The target was a response regulator receiver protein from Alphaproteobacteria.

Target sequence: MNAPRVLIVEDEAVIAMALEMFLEELGAQVVATAGNVQEALQKATSEDFDIAFLDINLNGQKAHVLPGVLERRHKPFAFVTGYGEQGVLEAHADAPVVAKPFSRDAISTALEKLKSRLPGGPIG

Starting minibinder sequence: SPIERAREEVKEKVRETANRVIEVLERQEGKKESRSLIKFIRRLVERIVKYIEKTEDIDELRKVLKQARRMLKALENQ

Here is the predicted structure of the unmutated complex.
Amino acid sequence: MNAPRVLIVEDEAVIAMALEMFLEELGAQVVATAGNVQEALQKATSEDFDIAFLDINLNGQKAHVLPGVLERRHKPFAFVTGYGEQGVLEAHADAPVVAKPFSRDAISTALEKLKSRLPGGPIG
Amino acid sequence: SPIERAREEVKEKVRETANRVIEVLERQEGKKESRSLIKFIRRLVERIVKYIEKTEDIDELRKVLKQARRMLKALENQ
């Protein structure tokens, strides 16, 4: 099974590093990170990746456009959030949600759900 | 230069905060469930220090310092 290539969208570098470390331990390859809305939009539109982990609150700015961009590109994604985002989470209810602070097990669970949505994943 | 001195001051504070994180973790080492967390945080601190040594943006360095201090405070409240 090929390692899934991951885009991370997270404005706090230390949190992004922790997330990257967990994903690497779990057999994923982090191919890009983005720490602000403009960078995230550029990479979500143009980078070659399979799945994404998104914090939609980037430096106090809400990146509500990112889930739609990823859906149009058919890129499975999970939310990584520090508080409830009722409207955005409801609009994308099929996306896994990982609460901050997160554990390795929470990231593993989200990663496995996302992998199952990739071409060549488990049948069903 | 004044901006280079400011960068070095923030980097030193990050290193000091990273060392304090390790000290707090070592006081908690007696619990078995803490061992994997301690290994993880040690590796994370190592990445933070490597990151700041390559970072020129003082605003980014200040953000990292805030994040490191937040991590320390969370560990001290256990």

Binding was never measured; every structure and outcome described here came from computational prediction.

The first candidate carried F40L, R47V and R70H. In the binder's second helix, F40 had packed against target A18, M21 and F22, and R47 had paired with target E20 and E24; in the third, R70 had paired with target E12. The candidate ranked level with the starting design. Its pose shifted, bringing L40 against target M21, F22, E25 and R104, V47 against M17 and H70 against P101. New packing may have offset the lost salt bridges.

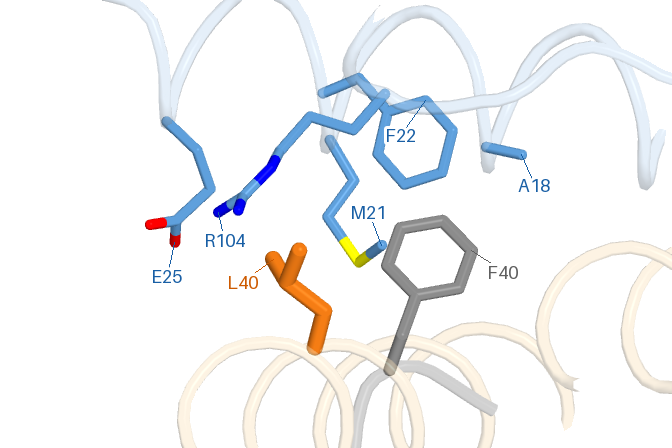
F40L beside target A18, M21, F22, E25 and R104, with the old side chain gray, the new one orange and target residues blue. Each close-up shows one of several predicted models, with close polar atoms joined by dashes; some don't hold up in repeat predictions, and the text doesn't count them.

E60F and R70F, both in the third helix, replaced a glutamate that grazed target A13 and the arginine paired with target E12. This candidate scored far below the starting design. No reliable binding pose emerged, leaving the cause unclear.

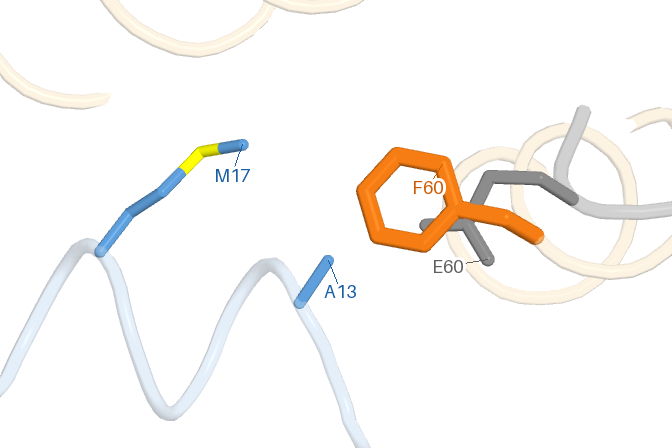
E60F with target A13 and M17.

Next came F40Y, L44P and E60I. Binder F40 and L44 had together covered target V14, M17, A18, M21 and F22, while E60 had only brushed A13. The variant ranked much lower and could not be placed with confidence. Proline lacks a backbone amide hydrogen and may have disrupted the second helix.

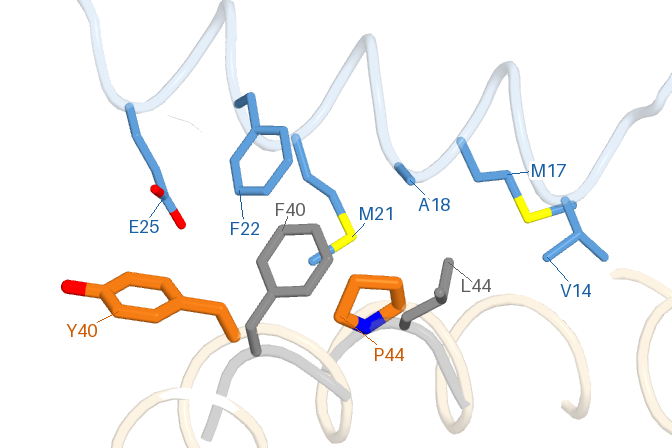
F40Y and L44P, overlaid on the earlier pose, with target V14, M17, A18, M21, F22 and E25.

L44M and R47N altered the same leucine and the arginine that bridged to target E20 and E24. Predicted binding was far weaker. With the pose uncertain, the effects of a more flexible side chain and a lost charge could not be separated.

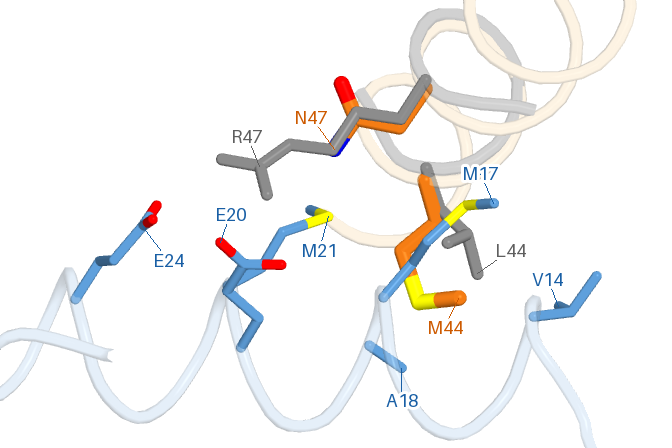
L44M and R47N, overlaid on the earlier pose, with target V14, M17, A18, E20, M21 and E24.

Q67K and R70M changed the third helix, where Q67 had hydrogen-bonded to the backbone of target A13 and V14, and R70 had paired with E12. The candidate ranked far lower. K67 took over the salt bridge and packed against target V14 and I15, but the backbone bonds vanished and M70 found no steady partner. The new charge pair apparently could not compensate.

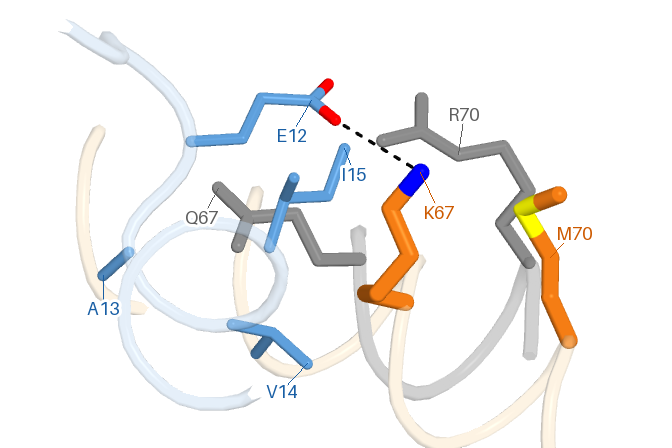
Q67K and R70M with target E12, A13, V14 and I15.

F40Y, R47K and Q67N made conservative changes to the binder's ring on target M21 and F22, its arginine at E20 and E24, and its backbone-bonding glutamine. Together they scored far below the starting design. The model settled on no dependable pose; similar chemistry may not have preserved the necessary reach and shape.

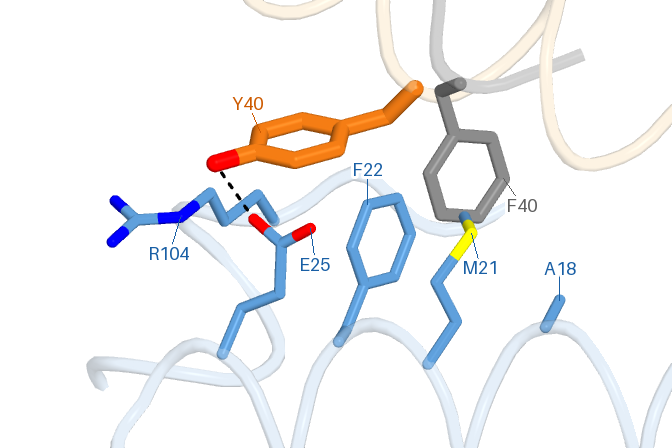
F40Y with target A18, M21, F22, E25 and R104.

L44F, Y51L and Q67M replaced the leucine on the target's hydrophobic helix face, a tyrosine against target A13 and M17, and the same glutamine. The ranking was essentially unchanged. In a shifted pose, F44 lay on target V14, A18 and M21, L51 kept the tyrosine's partners, and M67 met E12, V14 and I15. Nonpolar packing perhaps made up for the missing hydrogen bonds.

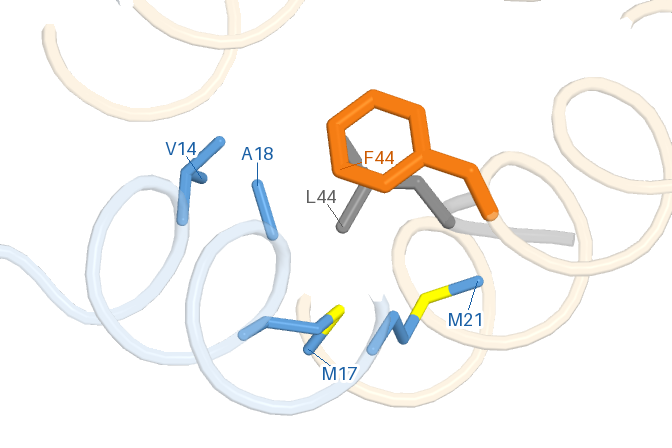
L44F with target V14, M17, A18 and M21.

Y51H and M71F changed that tyrosine and a third-helix methionine with no steady target contact. This candidate was predicted to bind far more tightly and became the best design so far. H51 retained target A13 and M17, while F71 packed against I15, A18, F22 and F102. Binder A74 and Q78 also reached target P101 and S103, although R47 lost its bridge to E20. A rigid ring filling a hydrophobic patch was the likeliest explanation, though neither mutation was tested alone.

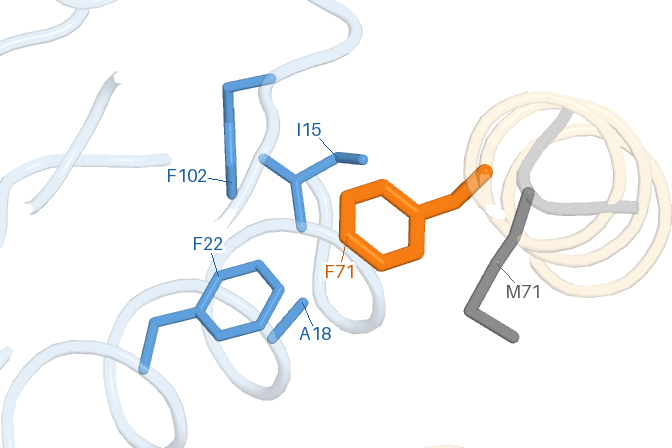
M71F, with the old binder overlaid on the new pose, beside target I15, A18, F22 and F102.

On this new background, E29P in a loop, S36R in the second helix and E76L in the third replaced residues with no steady target contact. The candidate scored on a par with the best design so far. P29 and L76 stayed clear of the interface, and R36 approached the like charge of target R104, so no evident attraction was added.

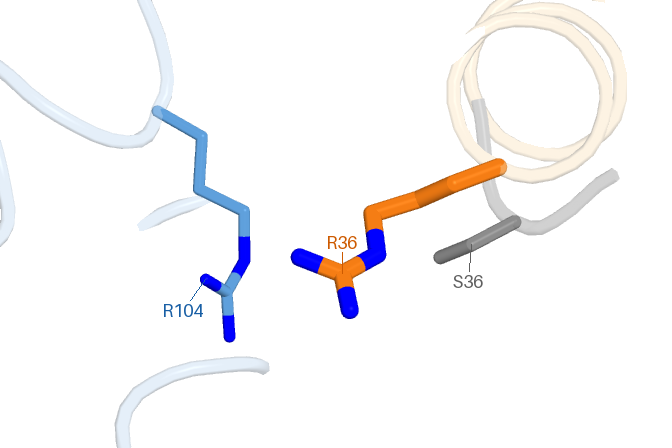
S36R with target R104.

E60H and K73R likewise changed binder residues without steady contacts, both in the third helix. Predicted binding hardly moved. H60 merely grazed target A13 and R73 engaged nothing, consistent with peripheral positions.

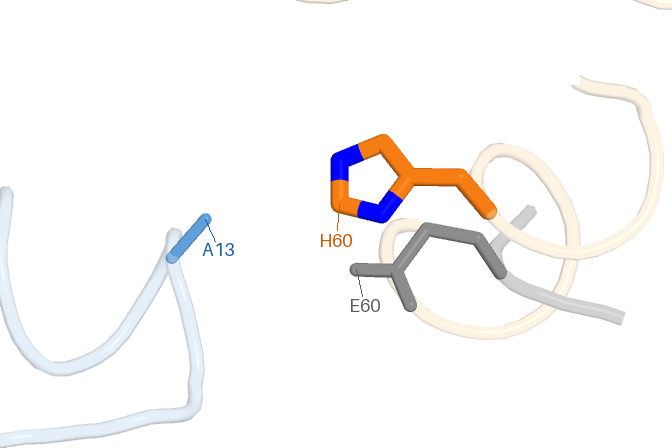
E60H with target A13.

S36R, K50D and R70I replaced two second-helix residues lacking steady contacts and the arginine paired with target E12. The candidate ranked higher, and all three mutations joined Y51H and M71F in the best design so far. R36 packed against target R104 despite their like charges, D50 and I70 made no lasting contact, and binder R47 regained its bridge to target E20. That bridge may have helped, but the contacts did not clearly explain the gain.

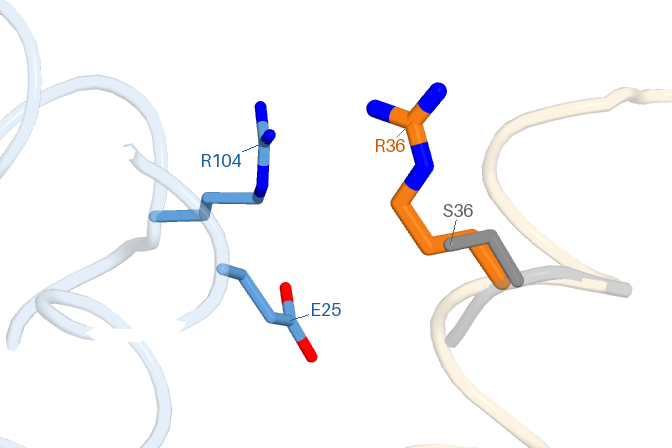
S36R with target E25 and R104.

L44N, R47E and I48V altered second-helix residues that had covered target V14, M17, A18 and M21 and paired with E20. The result scored far below the best design so far. No convincing pose was found. Plausibly, asparagine was too polar for that surface and the reversed charge repelled target E20.

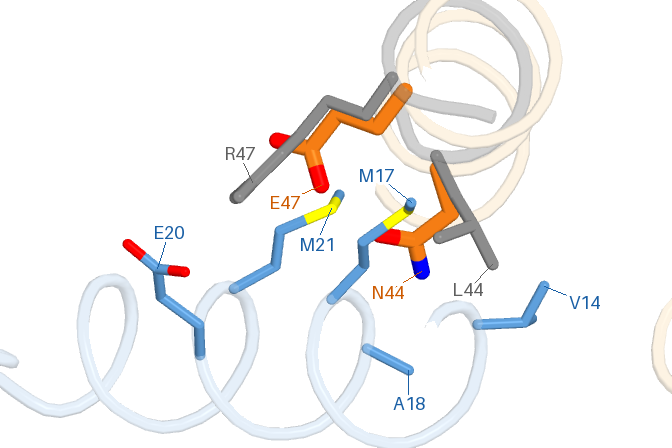
L44N and R47E, overlaid on the earlier pose, with target V14, M17, A18, E20 and M21.

R43L, E60K and F71L replaced an arginine lying on target M21, a glutamate skimming A13, and the ring against I15, A18 and F102. This variant was predicted to bind more weakly. L43 scarcely reached target M21, K60 had no steady partner, and L71 kept only A18, suggesting that leucine underfilled the patch.

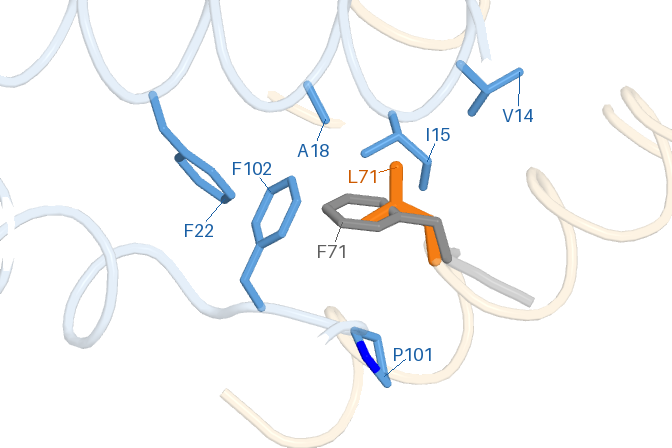
F71L with target V14, I15, A18, F22, P101 and F102.

F40W, F71Y and L75K changed the binder phenylalanines on either side of target A18 and a third-helix leucine that brushed target F22. The candidate ranked much lower. W40 kept its partners, Y71 traded target A18 for P101, and K75 packed against F22 and hydrogen-bonded to the F102 backbone. Contacts remained plentiful, but added bulk and polarity may have suited this hydrophobic area poorly.

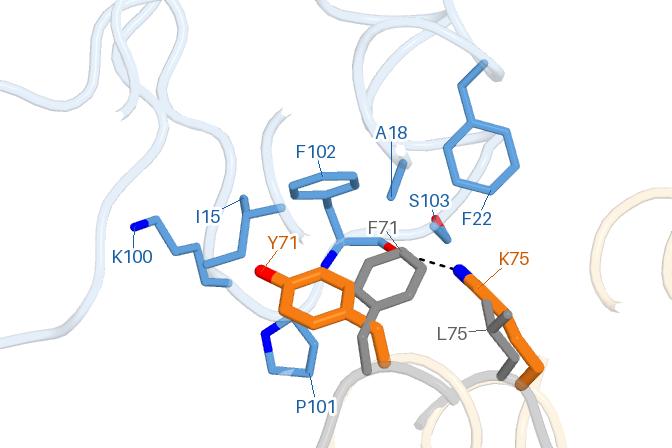
F71Y and L75K with target I15, A18, F22, K100, P101, F102 and S103.

K63Y and A74Q enlarged third-helix residues that had grazed target N59 and packed against target P101, respectively. The pair scored below the best design so far. Y63 hydrogen-bonded to target E12, and Q74 to the F102 backbone while keeping P101. These contacts did not explain the decline, although polar groups must give up water to form such bonds.

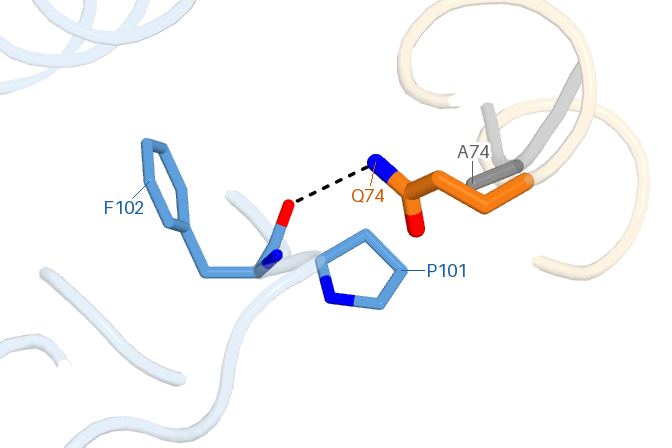
A74Q with target P101 and F102.

R36K and F40I replaced the arginine against target R104 and the ring across A18, M21 and F22. Binding was predicted to be much weaker. K36 gained a salt bridge to target E25 but remained near R104, and I40 held only F22. The short, branched isoleucine probably covered too little of the target helix.

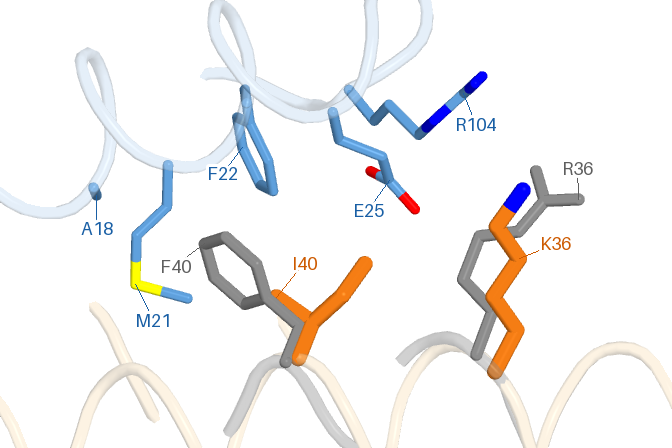
F40I and R36K with target A18, M21, F22, E25 and R104.

R36Q, I48L and F71I changed the same arginine, an isoleucine on target V14, and the ring against target I15, A18 and F102. The candidate ranked far lower. Q36 lost contact and L48 added target M17, while I71 touched only V14; binder L44 and H51 also lost target A18 and A13, respectively. Vacating the aromatic site may have loosened the neighboring packing.

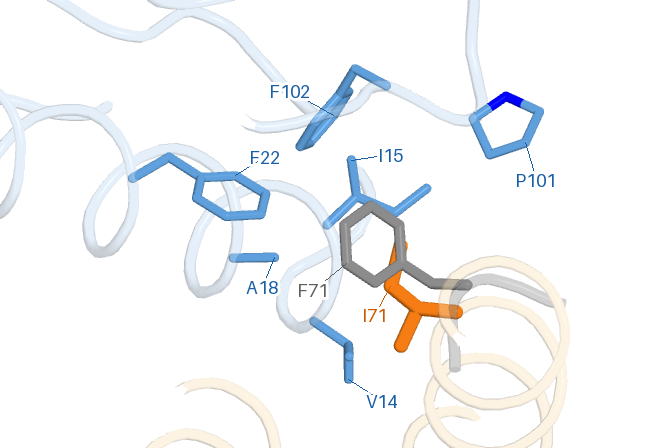
F71I with target V14, I15, A18, F22, P101 and F102.

F40Y and R47S altered the ring on target A18, M21 and F22 and the arginine that lay across M17 and M21 and paired with E20. This candidate scored far below the best design so far. Y40 hydrogen-bonded to target E25 and packed against F22 and R104, while S47 kept only M17. Both had left target M21, a plausible source of the loss.

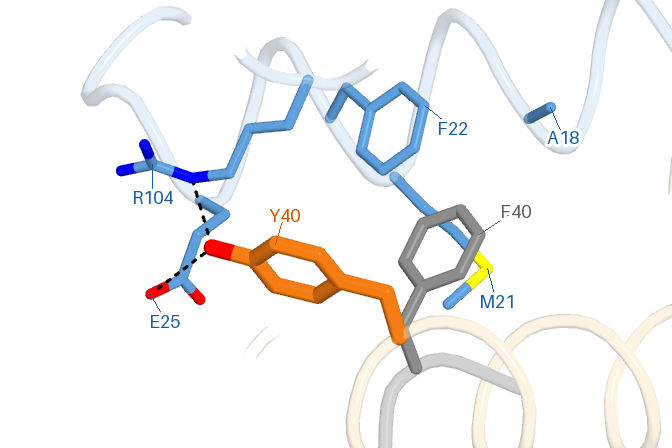
F40Y with target A18, M21, F22, E25 and R104.

The best design overall carried S36R, K50D, Y51H, R70I and M71F. It ranked far higher than the starting design, and its interface was predicted with confidence.

Final sequence: SPIERAREEVKEKVRETANRVIEVLERQEGKKESRRLIKFIRRLVERIVDHIEKTEDIDELRKVLKQARIFLKALENQ

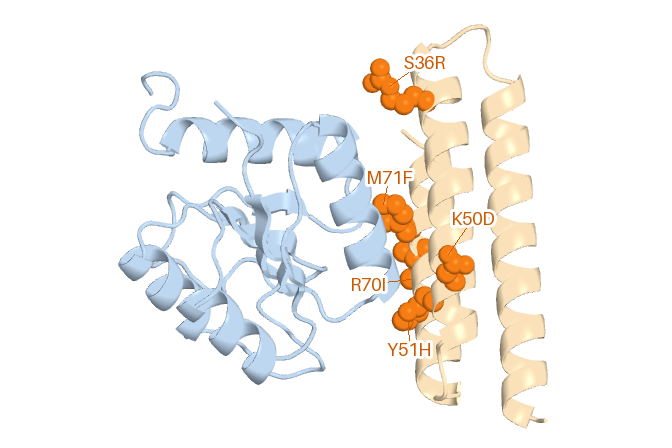
The final complex, with the target pale blue, the binder pale orange and side chains differing from the start as orange spheres.

The predictions favored broad hydrophobic coverage of the target helix from A13 to F22, extending to the loop at P101 and F102. Phenylalanine was preferred at binder position 71, against target I15, A18 and F102; candidates with leucine, isoleucine or tyrosine there ranked lower. Binder F40, L44 and I48 supplied the adjoining nonpolar surface, with R43 on target M21 and H51 on A13 and M17. At the margins, binder R47 paired with target E20, Q67 bonded to the backbone of A13 and V14, and a small A74 rested on P101. L40, F44, V47, L51 and M67 were tolerated, but only in combinations that shifted the pose, and the salt bridge from binder position 70 proved dispensable.

The predictions disfavored candidates with tyrosine, tryptophan or isoleucine at binder position 40, proline or asparagine at 44, and short polar or acidic residues at 47. Because mutations were always combined, these preferences remained inferences. Across the series, new hydrogen bonds and salt bridges did not make up for lost hydrophobic packing.